Antibody substitutions against a Pseudomonas SMI1/KNR4 family protein

The target, an SMI1/KNR4 family protein from Pseudomonas (residues unprefixed): MSRLEKLLSISGEPLALPDTLDARSRDLAGTRADELESLLLRRNGFYAFESALHVFATGATAPGSESSLQQWNAPELWRFEFPELEEAPVLFFAEDVFGVQFCLRQGQVHTFEPETGKFEYLADDLEGWAAEILADYKFLTGWPLANAWQALHGPLAQGQRLLPITGFAFGGAFAVENLRTGDAIEGMRYRGYIAQQMKGMAAGTVVKLTVS

The starting antibody Fv (heavy chain H: and light chain L:, each numbered sequentially): VH: EVQLQQSGPELVQPGASVKISCKTSGYTFTNYIMHWVKQSHGKSLEWIGGIFPLKDLISYKQSFKDKATLTVDKSSSTAYMELNSLTSEDSAVYYCATDYKGYWGQGTLVTVSA VL: DILLTQSPAILSVSPGERVSFSCRASQSISYRLHWFQQRINGSPRLLIEYASTSASGIPSRFSGSGSGTDFTLTINSVESEDIADYYCQQTHEYPLTFGSGTKLEIK

A model of the two together, with the target as the first chain:
Amino acid sequence: MSRLEKLLSISGEPLALPDTLDARSRDLAGTRADELESLLLRRNGFYAFESALHVFATGATAPGSESSLQQWNAPELWRFEFPELEEAPVLFFAEDVFGVQFCLRQGQVHTFEPETGKFEYLADDLEGWAAEILADYKFLTGWPLANAWQALHGPLAQGQRLLPITGFAFGGAFAVENLRTGDAIEGMRYRGYIAQQMKGMAAGTVVKLTVS
Amino acid sequence: EVQLQQSGPELVQPGASVKISCKTSGYTFTNYIMHWVKQSHGKSLEWIGGIFPLKDLISYKQSFKDKATLTVDKSSSTAYMELNSLTSEDSAVYYCATDYKGYWGQGTLVTVSA
Amino acid sequence: DILLTQSPAILSVSPGERVSFSCRASQSISYRLHWFQQRINGSPRLLIEYASTSASGIPSRFSGSGSGTDFTLTINSVESEDIADYYCQQTHEYPLTFGSGTKLEIK
């Protein structure tokens, strides 16, 4: 049994009927487009690890529901807050409970941390990605905090993520007390905006230290 | 309920300084940039600068870099703007505005009398 | 600095009319254009963020569109409470800048 098959065997129900990638998603996915399409034809979007992992479905979406793959990657949704995304193709296909993204980039799978705008290599392909998830789901999905938060507050709704009150990159604790439920789109927009503002404040303007 | 409560009106003489406060509540103060905006004679809006309390980063519009000083007190969730060496051209309404959902303070009228 | 040119300076319309406000940027600002309303003696109020996303609690008659350099705020049926000045703002790069405003009057 492949690692992708193992991951699917422990994952939730499909979010949509099997469907194919649209032309733009294929262009962004590059050499991994057929591989991702094969996964979504077997299970078109799903949650796993008690909502800690979310894989986006391709195809038509219901108004006001969670984003489809193509909506999630639309230029007007949140990608515009990260101008470096316009320099090379990247397709965001999954996320952890905090909204850290898994993406297809340069023929590989990377993580993308919206608080910093940084990519980090994770795996060579989706089979490798599934192997990494299965080996270390507690870290890669955020399952321990997803489980603890939901034990106190009830199930996390679809389309919602657990967002830090104080960003993790800014010293916010990995603790239930530092988490709130929030809209996934608003979470990405905020973090991209702040990252861009910090770059603008540091790079091109008069900067004074605050009086302490 | 989100509130940005600014200090009251100031009537000052030329050459004086004034320090305007903006006390916030109802959101996480340190996570959002606080901006300051000048509105002369109720018409044009002019960005003065912004401060990011979490990282202590500040940016000023070039024309205000020697006029305004932005600070924060994180423990009281309060932002401050000090205007120095006041002249009649500094007479305006001054606003604080947070990046959190675009909330603005009520404004502080500064009048510099001859 | 990015210049935002708002036109016209004054819009005079009858209640119930559809009205559009124009904001043109001197360079592309992507979707980082926001619209504010300021009633007499009031503070600016966010109406639309990121060109087309309505702020919380804003009546559905307000909508925004555009990207790049050309942006439009629309009120599809003007009400008397909409008498105000309207400003666009860009957050694409520092310094942040505002348009000079468009005054809405009711005939």

Every structure and outcome here comes from computer prediction, and none was measured in a laboratory.

Problem 1. The starting Fv is the parent, meaning the best design so far. Its L:Tyr31, in CDR-L1, rests against the target's helical residues Glu76 and Phe80. What does the substitution L:Y31H do?

Solution. The design is predicted to bind much worse, and the parent is kept. No reliable pose emerges, so the new contacts are unknown. Histidine is smaller and more polar than tyrosine and may cover Phe80 less well.

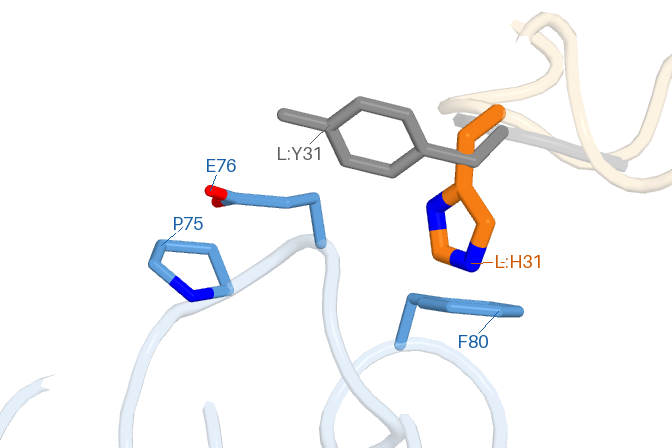
L:Y31H, laid onto the parent's pose near Pro75, Glu76 and Phe80, with the old side chain gray, the new one orange and target residues blue. The close-ups each come from a single predicted structure, whose polar contacts are dashed; a bond that most other predictions lack is treated as absent in the text.

Problem 2. H:Asp99, in CDR-H3, lies against Tyr193 on a target helix and hydrogen-bonds to it. How does H:D99V fare?

Solution. Predicted affinity decreases sharply, so the parent stands. The complex cannot be modelled with confidence. A carboxylate is a good acceptor for a tyrosine hydroxyl, and valine's inability to hydrogen-bond through its side chain is a likely cause.

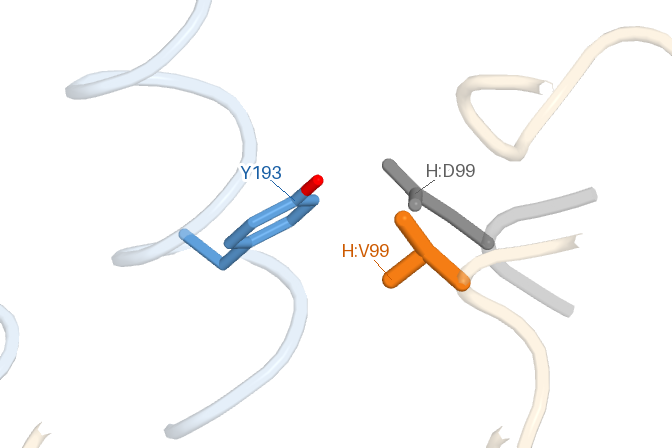
H:D99V shown with the target's Tyr193.

Problem 3. H:Ile58, in CDR-H2, only grazes Met201 and Val206. What follows from H:I58H?

Solution. The substitution is computed to be favorable, and this design becomes the parent. H:His58 forms a main-chain hydrogen bond with the backbone of Ala202, bonds to the backbone of Ala203 and sits against Gly204. Elsewhere, L:Tyr31 gains contact with Pro75. A loop of alanine and glycine offers little side-chain surface but leaves its backbone accessible, which probably suits a polar ring better than isoleucine.

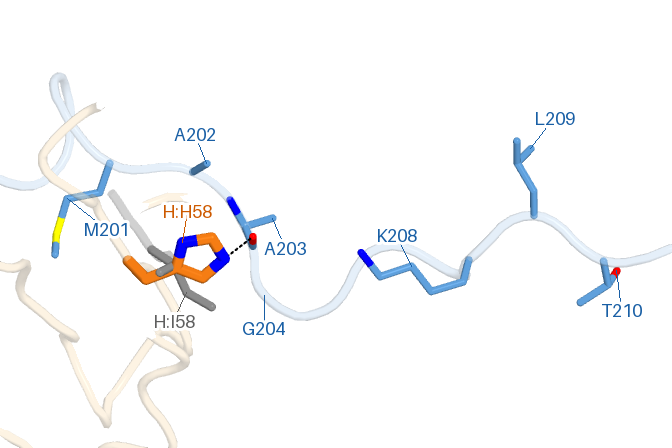
H:I58H beside the target's Met201, Ala202, Ala203, Gly204 and Lys208 through Thr210.

Problem 4. The parent now carries H:I58H. In the same CDR, H:Phe52 nestles against Ile194, Met198 and Met201. What is the effect of H:F52M?

Solution. This design is predicted to bind far worse and is dropped. It yields no dependable pose. Methionine is hydrophobic too, but its flexible chain presumably cannot replace a broad, rigid ring on this nonpolar patch.

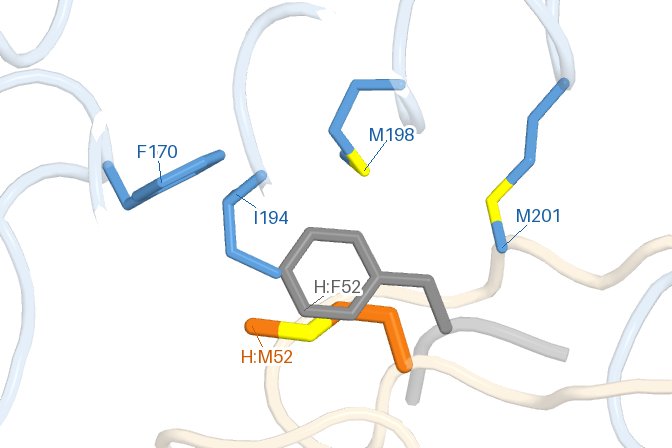
H:F52M among the target's Phe170, Ile194, Met198 and Met201.

Problem 5. H:Leu54, also in CDR-H2, leans on Phe170 in a target loop. What happens with H:L54E?

Solution. There is a large decrease in predicted affinity, and the parent is unchanged. H:Glu54 still touches Phe170, while H:Phe52 gains contact with Phe170 and H:Thr28 with Ile165. Lost contacts therefore do not explain the result. The likely cost is placing a charged group, which prefers water, against a nonpolar ring.

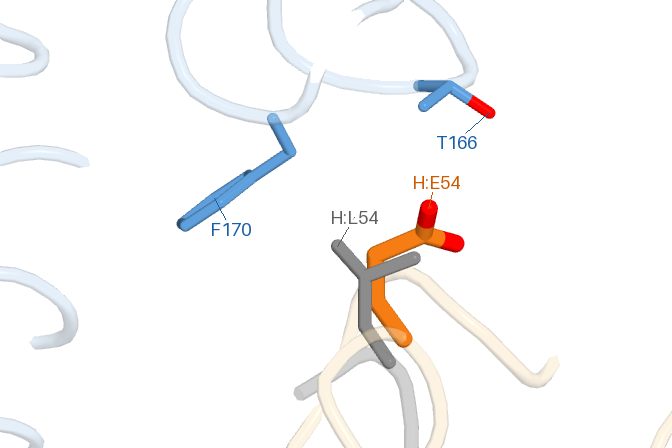
H:L54E next to the target's Thr166 and Phe170.

Problem 6. In the parent carrying H:I58H, L:Tyr31 touches Pro75, Glu76 and Phe80. What does L:Y31H do in this background?

Solution. It is again computed to be strongly unfavorable and is not kept. L:His31 makes no consistent contact with the target, and the pose shifts. Hydrogen bonds appear from L:Ser30 to Glu86 and from the H:Ile33 backbone to Tyr193, but L:Arg32 loses its packing on Phe80, H:Ile33 on Ile194 and H:Phe52 on Met201. The tyrosine seems to help seat the whole Fv, and the new bonds apparently do not make up for the lost packing.

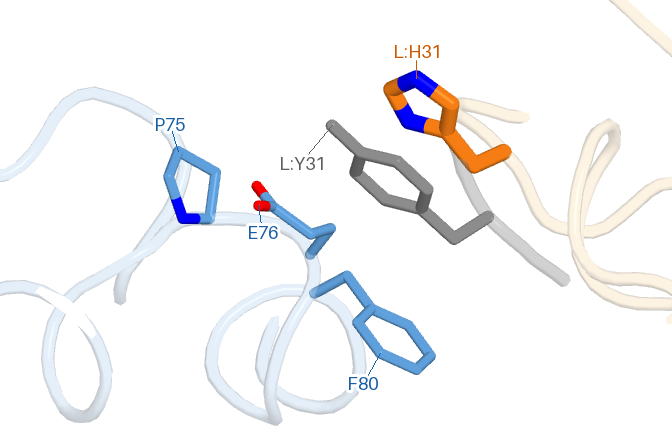
L:Y31H with the target's Pro75, Glu76 and Phe80.

Problem 7. H:Phe52 still lies on Ile194, Met198 and Met201 in the parent. How does H:F52P compare?

Solution. Predicted binding is much worse, no trustworthy pose is found, and phenylalanine stays. Proline has little reach and may also distort CDR-H2. Together with the methionine result, this suggests that the patch needs aromatic size and shape as well as nonpolar character.

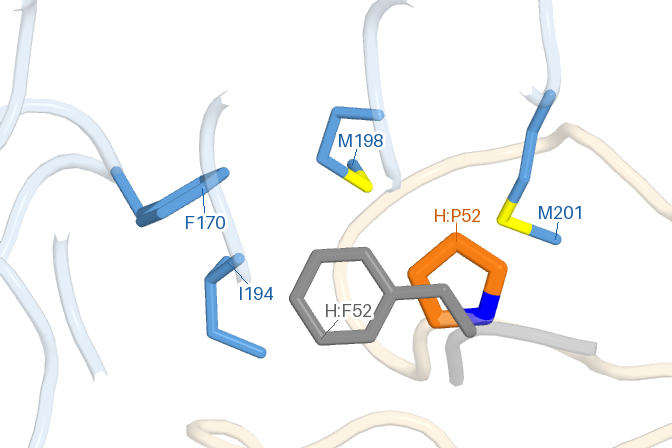
H:F52P near the target's Phe170, Ile194, Met198 and Met201.

Problem 8. The parent's H:Asp99 both contacts Tyr193 and hydrogen-bonds to it. What is the outcome of H:D99S?

Solution. Predicted affinity decreases greatly, leaving the parent in place. H:Ser99 touches Tyr193 but does not bond to it. H:His35 now hydrogen-bonds to that tyrosine, H:Ile33 packs against it, and H:Phe52 reaches Phe170. Since valine and serine both do poorly, aspartate's charged acceptor probably supplies something these other contacts cannot.

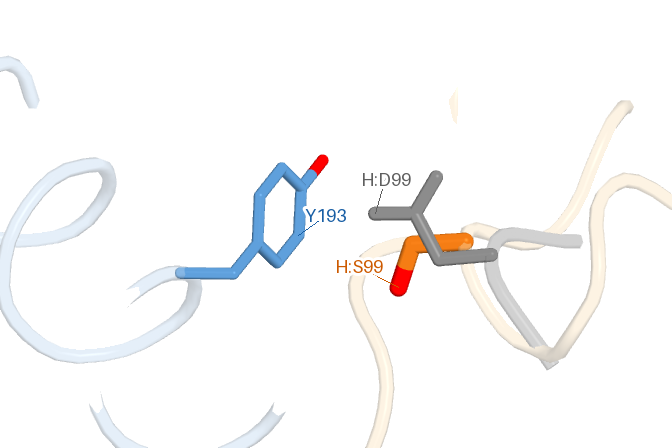
H:D99S beside the target's Tyr193.

Problem 9. L:Tyr50, in CDR-L2, contacts Phe80, Glu81 and Arg189, and hydrogen-bonds to Glu81. What does L:Y50F do?

Solution. The design is predicted to bind far worse and is set aside. Its pose is too uncertain to give contacts. Only a hydroxyl has been removed, so one possibility is that a bulky ring is poorly tolerated beside charged Glu81 and Arg189 once it cannot hydrogen-bond.

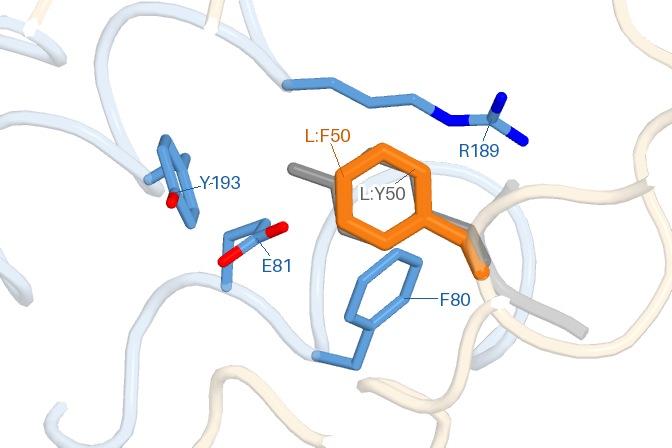
L:Y50F among the target's Phe80, Glu81, Arg189 and Tyr193.

Problem 10. L:Thr91, in CDR-L3, makes a hydrogen bond through its backbone to the helical residue Gln197. How does L:T91I fare?

Solution. The substitution is computed to be highly unfavorable, and the parent remains. L:Ile91 only brushes Gln197, and the hydrogen bond is gone. Because that bond came from the backbone, the effect is probably indirect: the larger side chain may push the loop out of position.

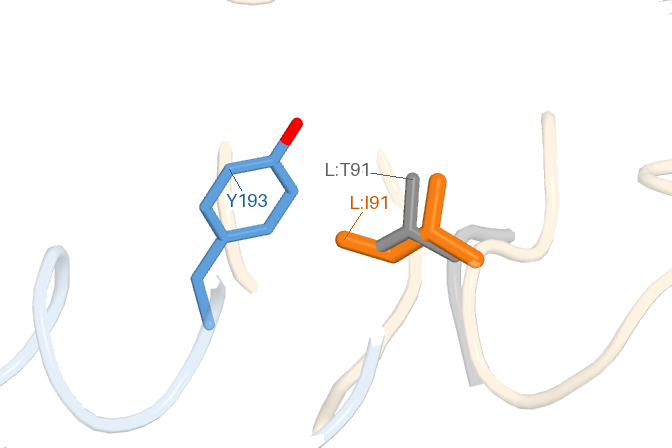
L:T91I shown with the target's Tyr193.

Problem 11. The parent retains L:Tyr50, which bonds to Glu81 and lies against Phe80, Glu81 and Arg189. What follows from L:Y50V?

Solution. Predicted affinity increases, and this design is the new parent. L:Val50 touches only Phe80, so the contacts alone do not account for the gain. The bond to Glu81 is evidently dispensable, and its loss cannot be the whole explanation for L:Y50F. Perhaps valine keeps the useful nonpolar contact while leaving the charged residues room and access to water, which phenylalanine would not.

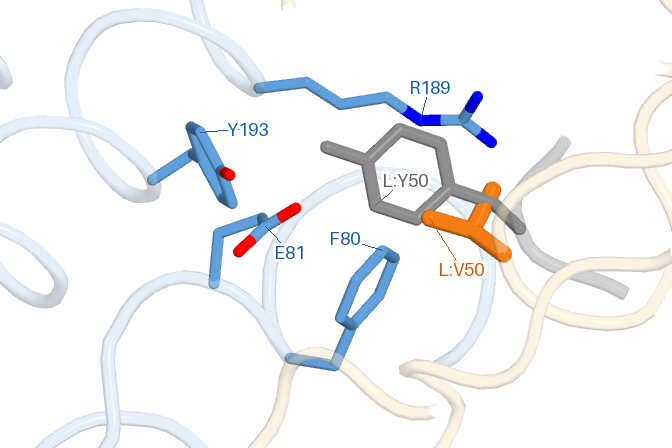
L:Y50V among the target's Phe80, Glu81, Arg189 and Tyr193.

Problem 12. The parent now carries H:I58H/L:Y50V, and H:Leu54 still rests on Phe170. What is the effect of H:L54H?

Solution. This design is predicted to bind much worse, so leucine is retained. H:His54 still meets Phe170, just as glutamate did. With both polar replacements doing badly despite keeping the contact, the likely preference here is for a hydrophobic side chain.

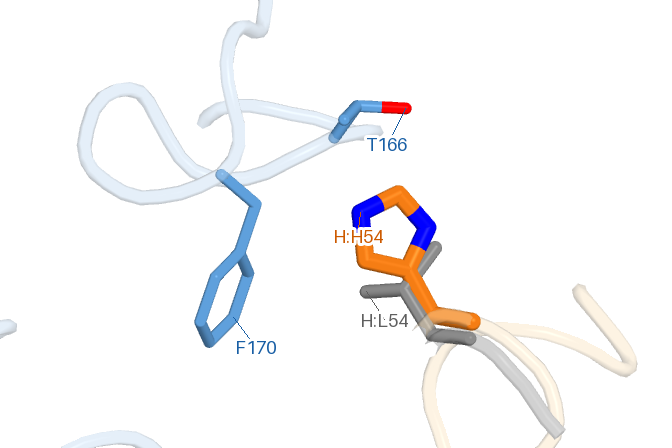
H:L54H next to the target's Thr166 and Phe170.

Problem 13. L:Thr53, in CDR-L2, hydrogen-bonds to Arg189 on a target helix. What happens with L:T53I?

Solution. Predicted affinity falls steeply, and the substitution is discarded. L:Ile53 lies against Arg189 without bonding to it. Threonine's hydroxyl can accept a hydrogen bond from arginine, and a hydrocarbon is probably a poor replacement beside that charged group.

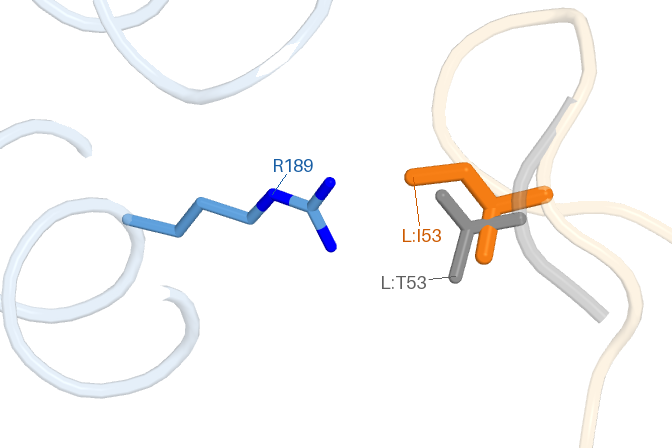
L:T53I beside the target's Arg189.

Problem 14. H:Asn31, in CDR-H1, hydrogen-bonds to the backbone of Ile165, and its own backbone bonds to Tyr190. What does H:N31M do?

Solution. The design is predicted to bind better and takes over as the parent. H:Met31 gives up the bond to Ile165, keeps the backbone bond to Tyr190, and packs against Thr166, Phe170 and Tyr190. H:Thr28 also gains contact with Ile165. A long, flexible, nonpolar side chain plausibly fits this partly aromatic surface well enough to outweigh the lost bond.

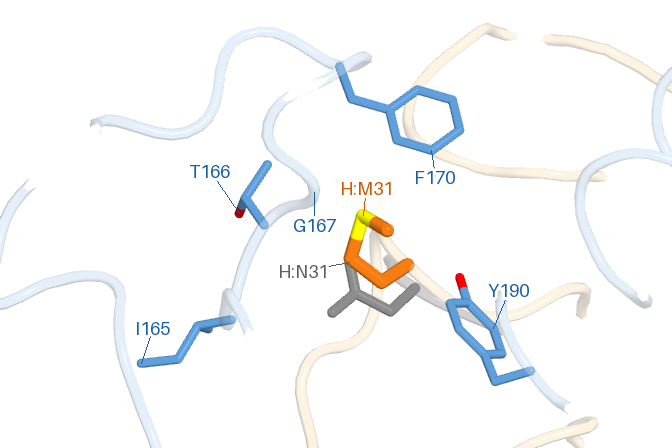
H:N31M among the target's Ile165, Thr166, Gly167, Phe170 and Tyr190.

Problem 15. In the parent carrying H:N31M/H:I58H/L:Y50V, the neighboring CDR-H1 residue H:Tyr32 packs against Tyr190. How does H:Y32S compare?

Solution. The substitution is computed to be unfavorable, and the parent is kept. H:Ser32 forms a hydrogen bond with Tyr190 in place of the packing. The aromatic contact appears to be worth more than the new bond.

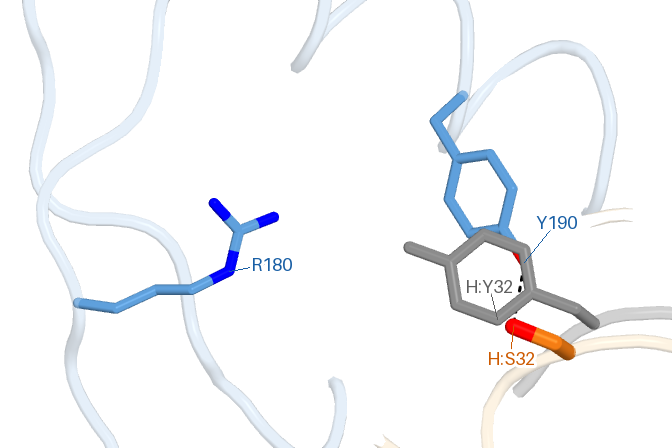
H:Y32S near the target's Arg180 and Tyr190.

The best design overall carries H:N31M/H:I58H/L:Y50V. Its interface is modelled with confidence, and it is predicted to bind far better than the starting Fv.

Its sequence: VH: EVQLQQSGPELVQPGASVKISCKTSGYTFTMYIMHWVKQSHGKSLEWIGGIFPLKDLHSYKQSFKDKATLTVDKSSSTAYMELNSLTSEDSAVYYCATDYKGYWGQGTLVTVSA VL: DILLTQSPAILSVSPGERVSFSCRASQSISYRLHWFQQRINGSPRLLIEVASTSASGIPSRFSGSGSGTDFTLTINSVESEDIADYYCQQTHEYPLTFGSGTKLEIK

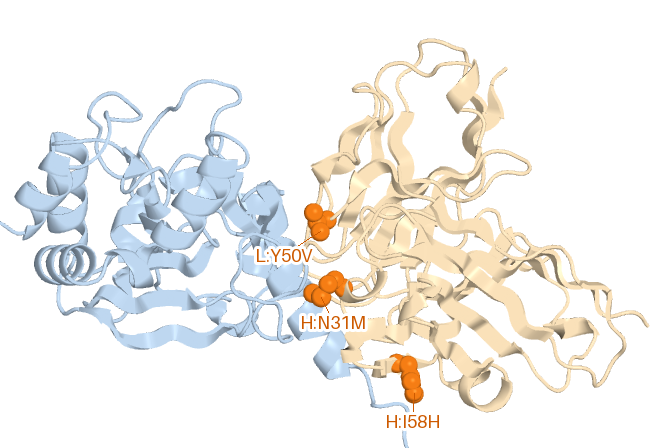
The final complex, with the target pale blue, the binder pale orange and the side chains that differ from the start as orange spheres.

The predictions favor a binder that covers the target's nonpolar surface at Phe170, Tyr190, Ile194 and Met198 with large hydrophobic side chains: H:Met31, H:Leu54 and the aromatic rings of H:Tyr32 and H:Phe52. Around Phe80 they favor tyrosine at L:31 and compact valine at L:50. H:Ile33, H:Leu57, L:Arg32 and L:Tyr94 also line the interface, but were never varied.

Polar groups are favored where they have a specific partner: H:Asp99 for Tyr193, L:Thr53 for Arg189, and H:His58 for the loop backbone, where the final model bonds it to Ala202 and Gly204. A small L:Thr91 seems to keep its own backbone within reach of Gln197.

The predictions argue against polar side chains at H:54, giving up the aromatic residues at H:32, H:52 or L:31, phenylalanine at L:50, added bulk at L:91, and removing the acceptors at H:99 or L:53. Hydrogen bonds alone are a poor guide on this target: H:N31M and L:Y50V give up such bonding and raise predicted affinity, while H:Y32S adds it and lowers predicted affinity.